# Mutations in a nanobody designed against bacterial GlcG protein

Target, GlcG protein: MDRLTLAQASQIVGVALEAAREHGFKPMAVVVLDEAGHLKAAQREDGASMSRVDIAQGKAWASASMGVSSRALLARAKDNPTFFNALSAMNAGKFIPQTGAVVIRNEAGDVLGAVGASGGTGDEDEMICIAGVTAAGLQHG

Starting nanobody, numbered sequentially along the chain: QVQLQESGGGLVQPGGSLRLSCAASGTLSSILAMGWYRQAPGKERELVASITKRRRIFYAESVEGRFTISRDNVKNTLYLQMNSLKPEDTAMYYCRDNKEDSWGQGTQVTVSS

Folding the sequences together gives this model.
């Protein structure tokens, strides 16, 4: 099974932040986790508040653990808030089912990890993540 | 400061097309990036597409392949060509200067049979 490399994770973070600057979004934090939810790479732009890394990581963790985008998790959390609140509590608040993270996959569809962002709107956060994954030659979602 | 005015919305059947325009009163070429956002009843405003000064483009997955964003710096106009419209595209559509957080008044798009 392929594993996400540091080179790929670093490219994802770099391209995501580059996209955020090109599109004029607010300062971002971007976090890449592997398939086991362990940190591979993270960066926080100047001006992004201290909580942005934790939020980005929580979105990415939720996506990696469930194998779907955090947008899809938000939709499910709205349908079943009791269960998703329990998931967040079980994970010491590191499970954040909010738009702004996507799963990273190889061409075969295997989960390699997830990337999450925080600083703009959820949609803006998600778009820069997708830009990073695509630039690394990987699949999302 | 740039003032933005959307036009081109309307009622259309599923599968139809519309072209939205966003006229800028100031100098569009000074704007780093612009976007189209939409807001359906009872939902939060969502990003549809964004285009940078250098013509780097993002599309929401729900519209990719169906919508095309473009900007004409000579005419100071941002466009959104919407093809293969679906009922779920029904929303108020807004153009935005992303960095300045400046918005137009919006134009309504309604897709219904």
């Amino acid at each position: 099974m392929d594993r996400l490399t540091l080179a790929q994770a670093s490219q994802i973070v770099g391209v995501a932040l580059e996209a955020a600057r090109e599109h004029g979004f607010k300062p971002m934090a971007v976090v890449v986790l592997d398939e086991a939810g362990h940190l591979k790479a993270a960066q926080r732009e100047d001006g992004a508040s201290m909580s942005r890394v934790d939020i980005a990581q929580g979105k990415a963790w939720a996506s990696a653990s469930m194998g779907v985008s955090s947008r899809a998790l938000l939709a499910r959390a709205k349908d079943n808030p009791t269960f998703f609140n329990a998931l967040s509590a079980m994970n010491a608040g590191k499970f954040i089912p909010q738009t702004g993270a996507v799963v990273i996959r190889n061409e075969a569809g295997d989960v390699l990890g997830a990337v999450g962002a925080s600083g703009g709107t959820g949609d803006e956060d998600e778009m820069i993540c997708i830009a990073g994954v695509t630039a690394a030659g990987l699949q999302h979602g | 400061q740039v003032q933005l005015q959307e036009s081109g919305g309307g009622l259309v059947q599923p599968g139809g097309s519309l072209r939205l325009s966003c006229a800028a009163s100031g100098t569009l070429s000074s704007i780093l990036a612009m976007g189209w956002y939409r807001q359906a009843p009872g939902k939060e405003r969502e990003l549809v597409a964004s285009i940078t000064k250098r013509r780097r483009i993002f599309y929401a997955e729900s519209v990719e392949g169906r919508f095309t964003i473009s900007r004409d710096n000579v005419k100071n106009t941002l466009y959104l060509q919407m093809n293969s419209l679906k009922p779920e595209d029904t929303a108020m559509y807004y153009c935005r200067d992303n960095k300045e957080d400046s918005w137009g008044q919006g134009t309504q798009v309604t897709v219904s049979s």

All structures and outcomes were computed predictions, and nothing was measured in a laboratory.

## CDR2 and the flanking loops

R54K+F58Q was predicted to be detrimental to binding relative to the starting design, the first reference. In CDR2, Arg54 had grazed target Glu22, whereas Lys54 made no lasting contact. Gln58 kept the contact of Phe58 with target Met127 and also reached target His23. A polar amide may have suited the methionine less well than an aromatic ring, but the two mutations were not separated.

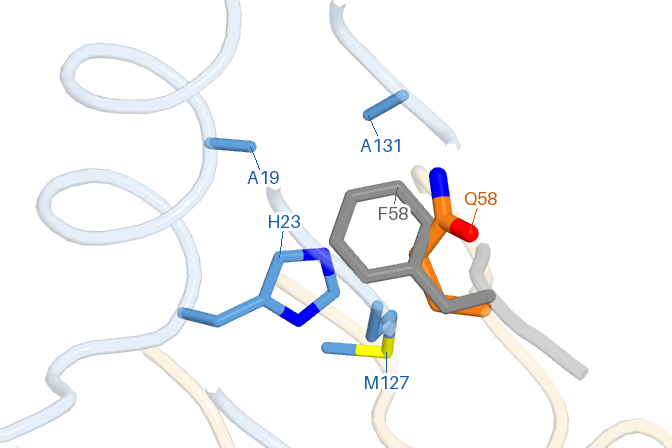
F58Q, with the old side chain in gray, the new one in orange, and target Ala19, His23, Met127 and Ala131 in blue. These views use one predicted model apiece and draw its polar contacts as dashes; only those that persist from model to model count as bonds in the text.

The M34L+T52S candidate showed improved predicted binding and became the reference. Neither methionine nor leucine at CDR1 position 34 held a contact with the target. In CDR2, Thr52 had rested against target Glu22 and His23, while the smaller Ser52 stayed against Glu22 and formed a hydrogen bond to it. That bond was a plausible source of the gain, although an indirect contribution from Leu34 could not be excluded.

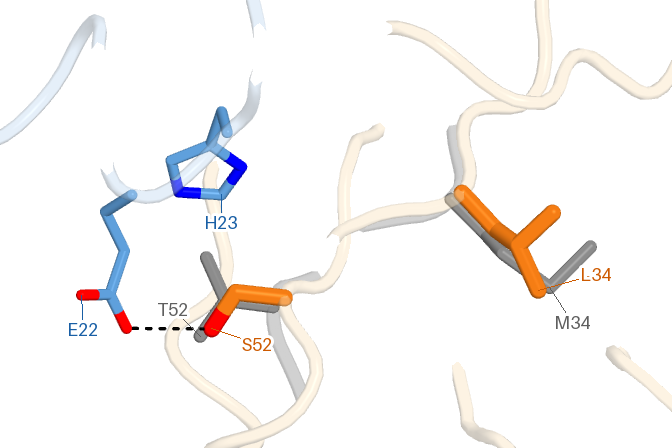
M34L+T52S, shown with target Glu22 and His23.

Against the target, the I57R+D101E candidate was predicted to perform worse than the reference. CDR2 position 57 only brushed target His23 as either isoleucine or arginine. In CDR3, the longer Glu101 formed a salt bridge with target Lys26, which Asp101 had scarcely reached. The contacts did not explain the decline, and the new charge pair was not enough to prevent it.

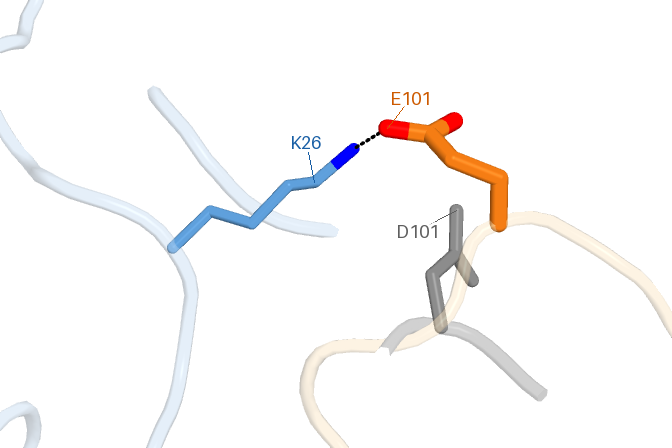
D101E near target Lys26, with the old binder superimposed on the new pose.

With I51L+R56L in place, the modelled binder fell far short of the reference. Position 51 remained at the margin of target His23, and Leu56 lay against target Glu22 as Arg56 had. Further along CDR2, Phe58 lost its contacts with target Ala19, His23 and Ala131. Removing a positive charge beside the glutamate may have unsettled the loop, though neither mutation was tested alone.

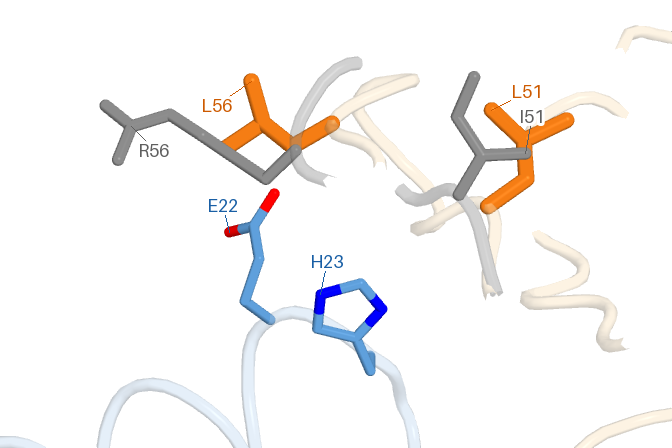
I51L+R56L, shown with target Glu22 and His23.

Relative to the reference, S52N weakened the predicted association. Asn52 lost the serine's hydrogen bond to target Glu22 and only skimmed that residue and His23. The salt bridge from binder Arg54 to target Glu22 also disappeared. Since serine had also fared better than threonine, albeit alongside M34L, this position seemed to favor a compact hydroxyl side chain.

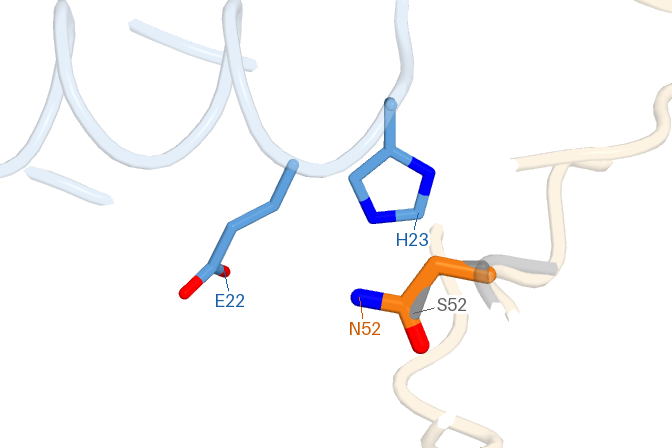
S52N beside target Glu22 and His23.

K99E was expected to be strongly detrimental to binding compared with the reference. This CDR3 residue made only glancing contact with target Gly24 before and after. Elsewhere, however, binder Leu47 came away from target Met127, and binder Phe58 from target Ala19 and His23. The local contacts offered no explanation, but the charge reversal may have been unfavorable near a target surface bearing Glu22, Asp123 and Glu124.

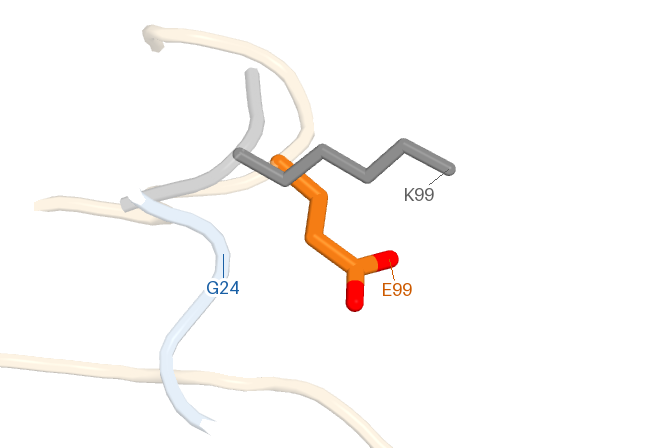
K99E near target Gly24.

The L32M candidate showed essentially unchanged predicted binding and was not carried forward. In CDR1, Leu32 had leaned on target Glu22, while the more flexible Met32 only lightly touched target Arg21 and Glu22. Loosening this contact had little effect, which suggested that it contributed little.

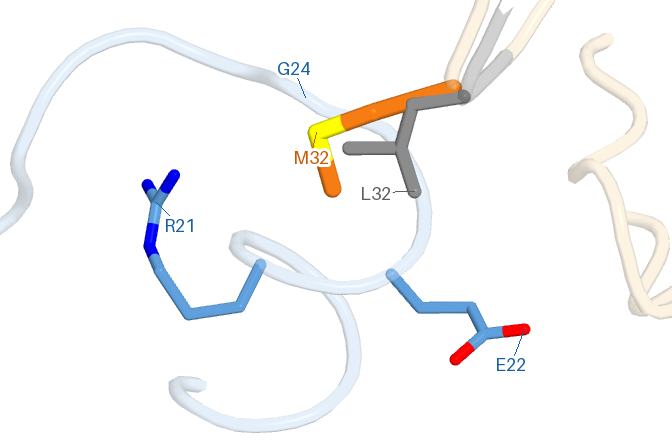
L32M, shown with target Arg21, Glu22 and Gly24.

## The target surface around Glu22, His23 and Met127

Against the target, the F58L candidate was predicted to perform better than the reference, and it took over that role. Phe58 had contacted target Ala19, His23, Met127 and Ala131, whereas Leu58 sat against His23, Phe25 and Met127. Framework Leu47 of the binder gained contacts with target Phe25 and Glu124, while losing its backbone hydrogen bond to target Asp123. The smaller, still hydrophobic leucine may have let the two surfaces settle together more favorably.

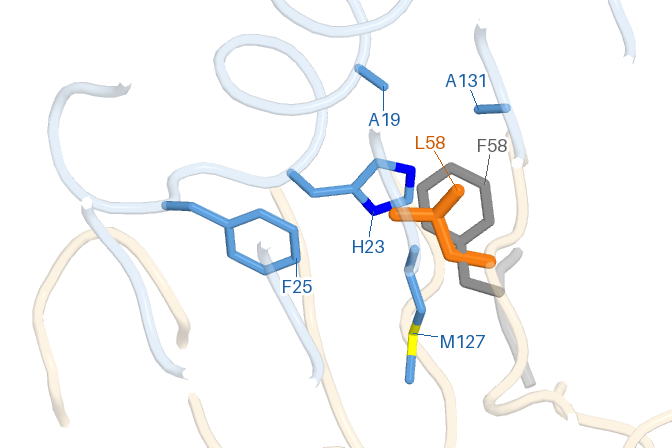
F58L among target Ala19, His23, Phe25, Met127 and Ala131.

With L58A in place, the modelled binder greatly underperformed the new reference. Ala58 still touched target Met127 but no longer reached His23 or Phe25, and binder Leu47 also lost its contact with target Phe25. A methyl group was apparently too small to cover this patch, so the benefit of shrinking the side chain had a limit.

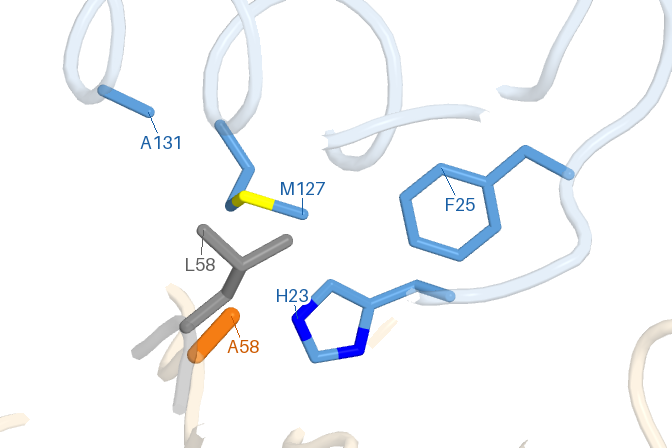
L58A, shown with target His23, Phe25, Met127 and Ala131.

Relative to the reference, S50Q+R56N greatly weakened the computed association. In CDR2, Ser50 had formed a hydrogen bond with target His23; the longer Gln50 bonded to that residue's backbone and extended to target Phe25. Asn56 added a hydrogen bond to target Glu22, against which Arg56 had rested. Extra bulk at position 50 or the lost charge at position 56 may have outweighed the new contacts.

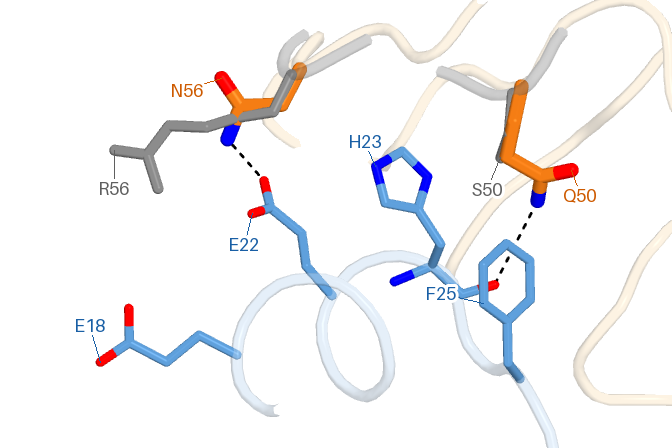
S50Q+R56N, shown with target Glu18, Glu22, His23 and Phe25.

A33T+R54Y was predicted to be highly detrimental to binding relative to the reference. In CDR1, Thr33 met target His23 as Ala33 had. Tyr54 replaced the arginine's salt bridge to target Glu22 with an uncharged contact, although binder Arg56 gained salt bridges to target Glu18 and Glu22. Crowding by the branched threonine, the loss of Arg54, or both could have been responsible.

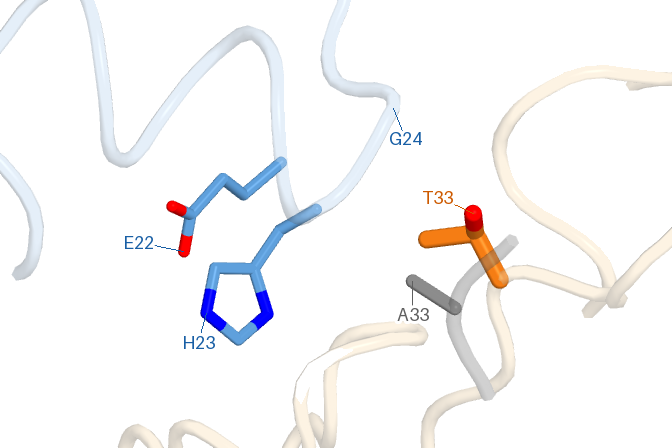
A33T beside target Glu22, His23 and Gly24.

The L58D candidate showed reduced predicted binding compared with the reference. Asp58 formed a hydrogen bond to target His23 and stayed against Met127, but both it and binder Leu47 lost touch with target Phe25. The salt bridge between binder Arg54 and target Glu22 also broke. A carboxylate probably suited this largely nonpolar patch poorly, since partly burying a charge can cost more than a hydrogen bond returns.

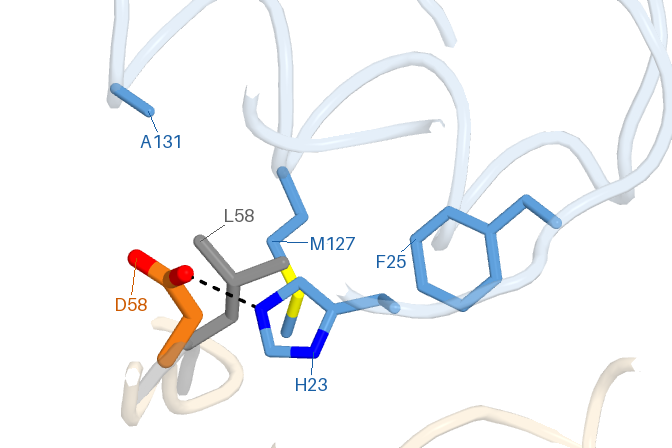
L58D among target His23, Phe25, Met127 and Ala131.

## CDR1 and CDR2 around target His23

Against the target, the L32K candidate was predicted to perform on par with the reference, which was retained. Leu32 had only grazed target Arg21, Glu22 and Gly24, while Lys32 formed a hydrogen bond to the backbone of Arg21. Together with the methionine result, this pointed to a tolerant position at the edge of the interface.

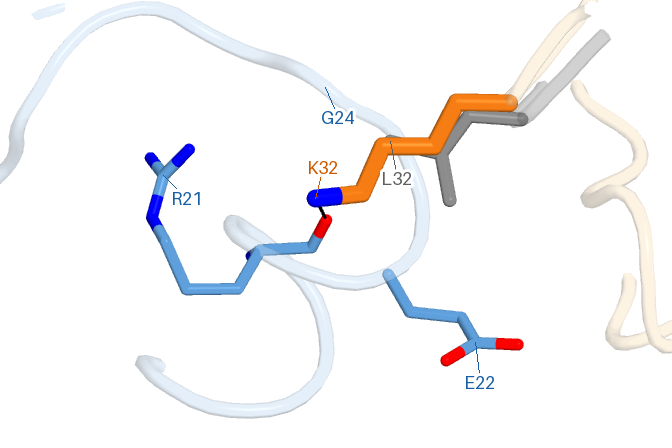
L32K near target Arg21, Glu22 and Gly24.

With I51L+Y59E in place, the modelled binder outperformed the reference and replaced it. Both CDR2 positions remained peripheral, 51 near target His23 and 59 near target Met127. In the binder's framework, Leu47 recovered its backbone hydrogen bond to target Asp123 while leaving Phe25, and Glu61 came against target His140. The benefit therefore appeared indirect and could not be assigned to either mutation. The presence of I51L here did make R56L the likelier cause of the earlier decline with I51L+R56L.

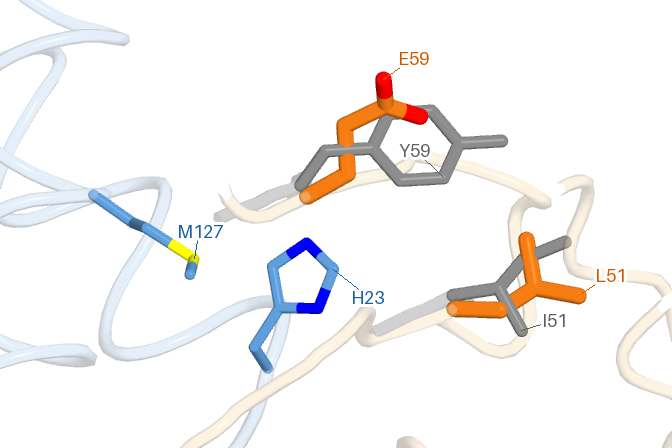
I51L+Y59E, shown with target His23 and Met127.

Relative to the new reference, A33L sharply weakened the predicted association. Ala33 had fitted against target His23, whereas Leu33 held no stable contact with the target. A salt bridge gained between binder Asp101 and target Lys26 did not compensate. The position seemed to have room only for a small side chain, consistent with the candidate that carried threonine there.

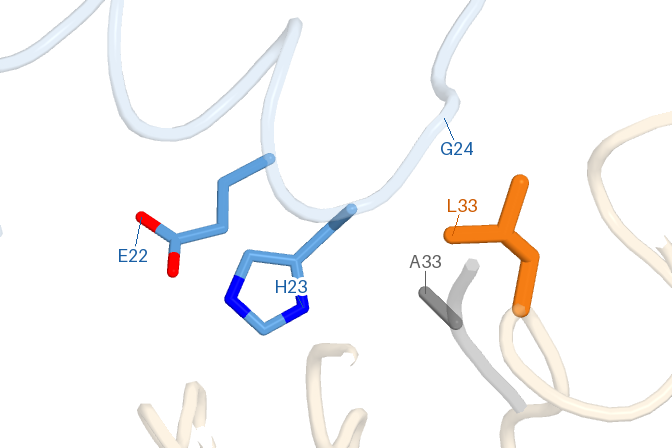
A33L, shown with target Glu22, His23 and Gly24.

S50G+R56N was expected to be severely detrimental to binding compared with the reference. Without a hydroxyl, Gly50 lost the hydrogen bond to target His23 and scarcely met that residue. Asn56 added a hydrogen bond to target Glu22 and a backbone hydrogen bond to His23, while binder Leu47 lost its bond to target Asp123. Because both candidates mutated at position 50 also carried R56N, the importance of Ser50 could not be separated from that of Arg56.

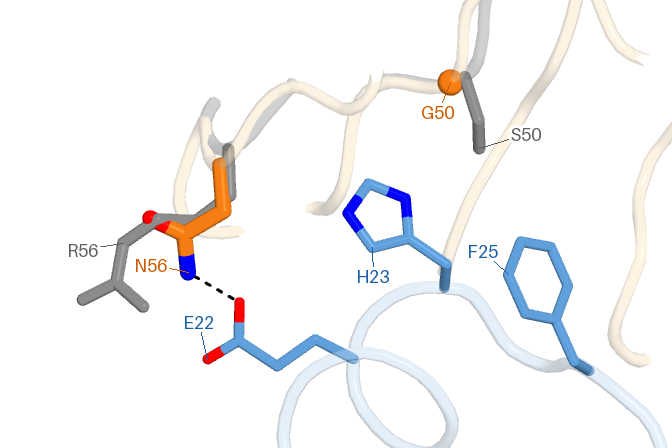
S50G+R56N beside target Glu22, His23 and Phe25.

## The interface as a whole

The best design carried M34L+I51L+T52S+F58L+Y59E. It was predicted to bind far better than the starting nanobody, and its interface was modelled with confidence.

Final sequence: QVQLQESGGGLVQPGGSLRLSCAASGTLSSILALGWYRQAPGKERELVASLSKRRRILEAESVEGRFTISRDNVKNTLYLQMNSLKPEDTAMYYCRDNKEDSWGQGTQVTVSS

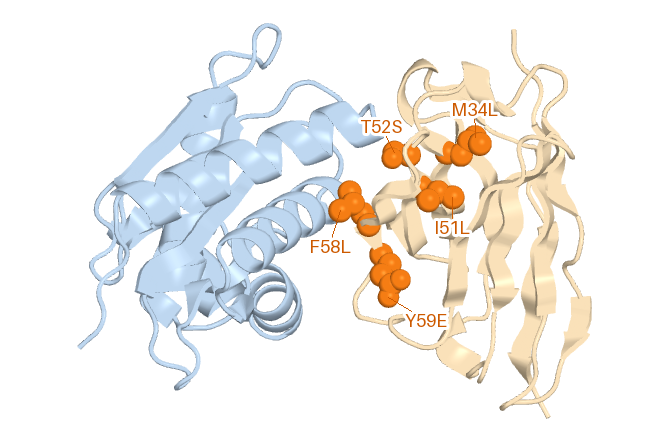
The final complex, with the target in pale blue, the binder in pale orange and the side chains that differ from the start as orange spheres.

The predictions favored a binder that met target Glu22 and His23 with small side chains, flanked by positive charge. Binder Ala33 fitted against target His23, while binder Ser50 and Ser52 formed hydrogen bonds to His23 and Glu22, respectively. Binder Arg54 made a salt bridge with target Glu22, with Arg56 alongside. Of these binder positions, only 33 and 52 were tested by single mutations.

The neighboring target patch around Phe25 and Met127 favored a medium-sized hydrophobic residue at binder position 58, where leucine was the best tried. Unmutated binder residues completed the interface: Tyr37 and Arg96 made polar contacts with target Glu124, Leu47 engaged target Asp123, Glu124 and Met127, Asn98 bonded to the backbone of target His23, and Glu61 bonded to target His140.

The predictions disfavored bulk at binder position 33, asparagine at 52, a very small or acidic residue at 58, charge reversal at 99, and every combination that replaced Ser50, Arg54 or Arg56. Position 32 tolerated both substitutions tried. An added hydrogen bond or salt bridge was by itself a poor guide to improvement, since several candidates gained one and still had weaker predicted binding.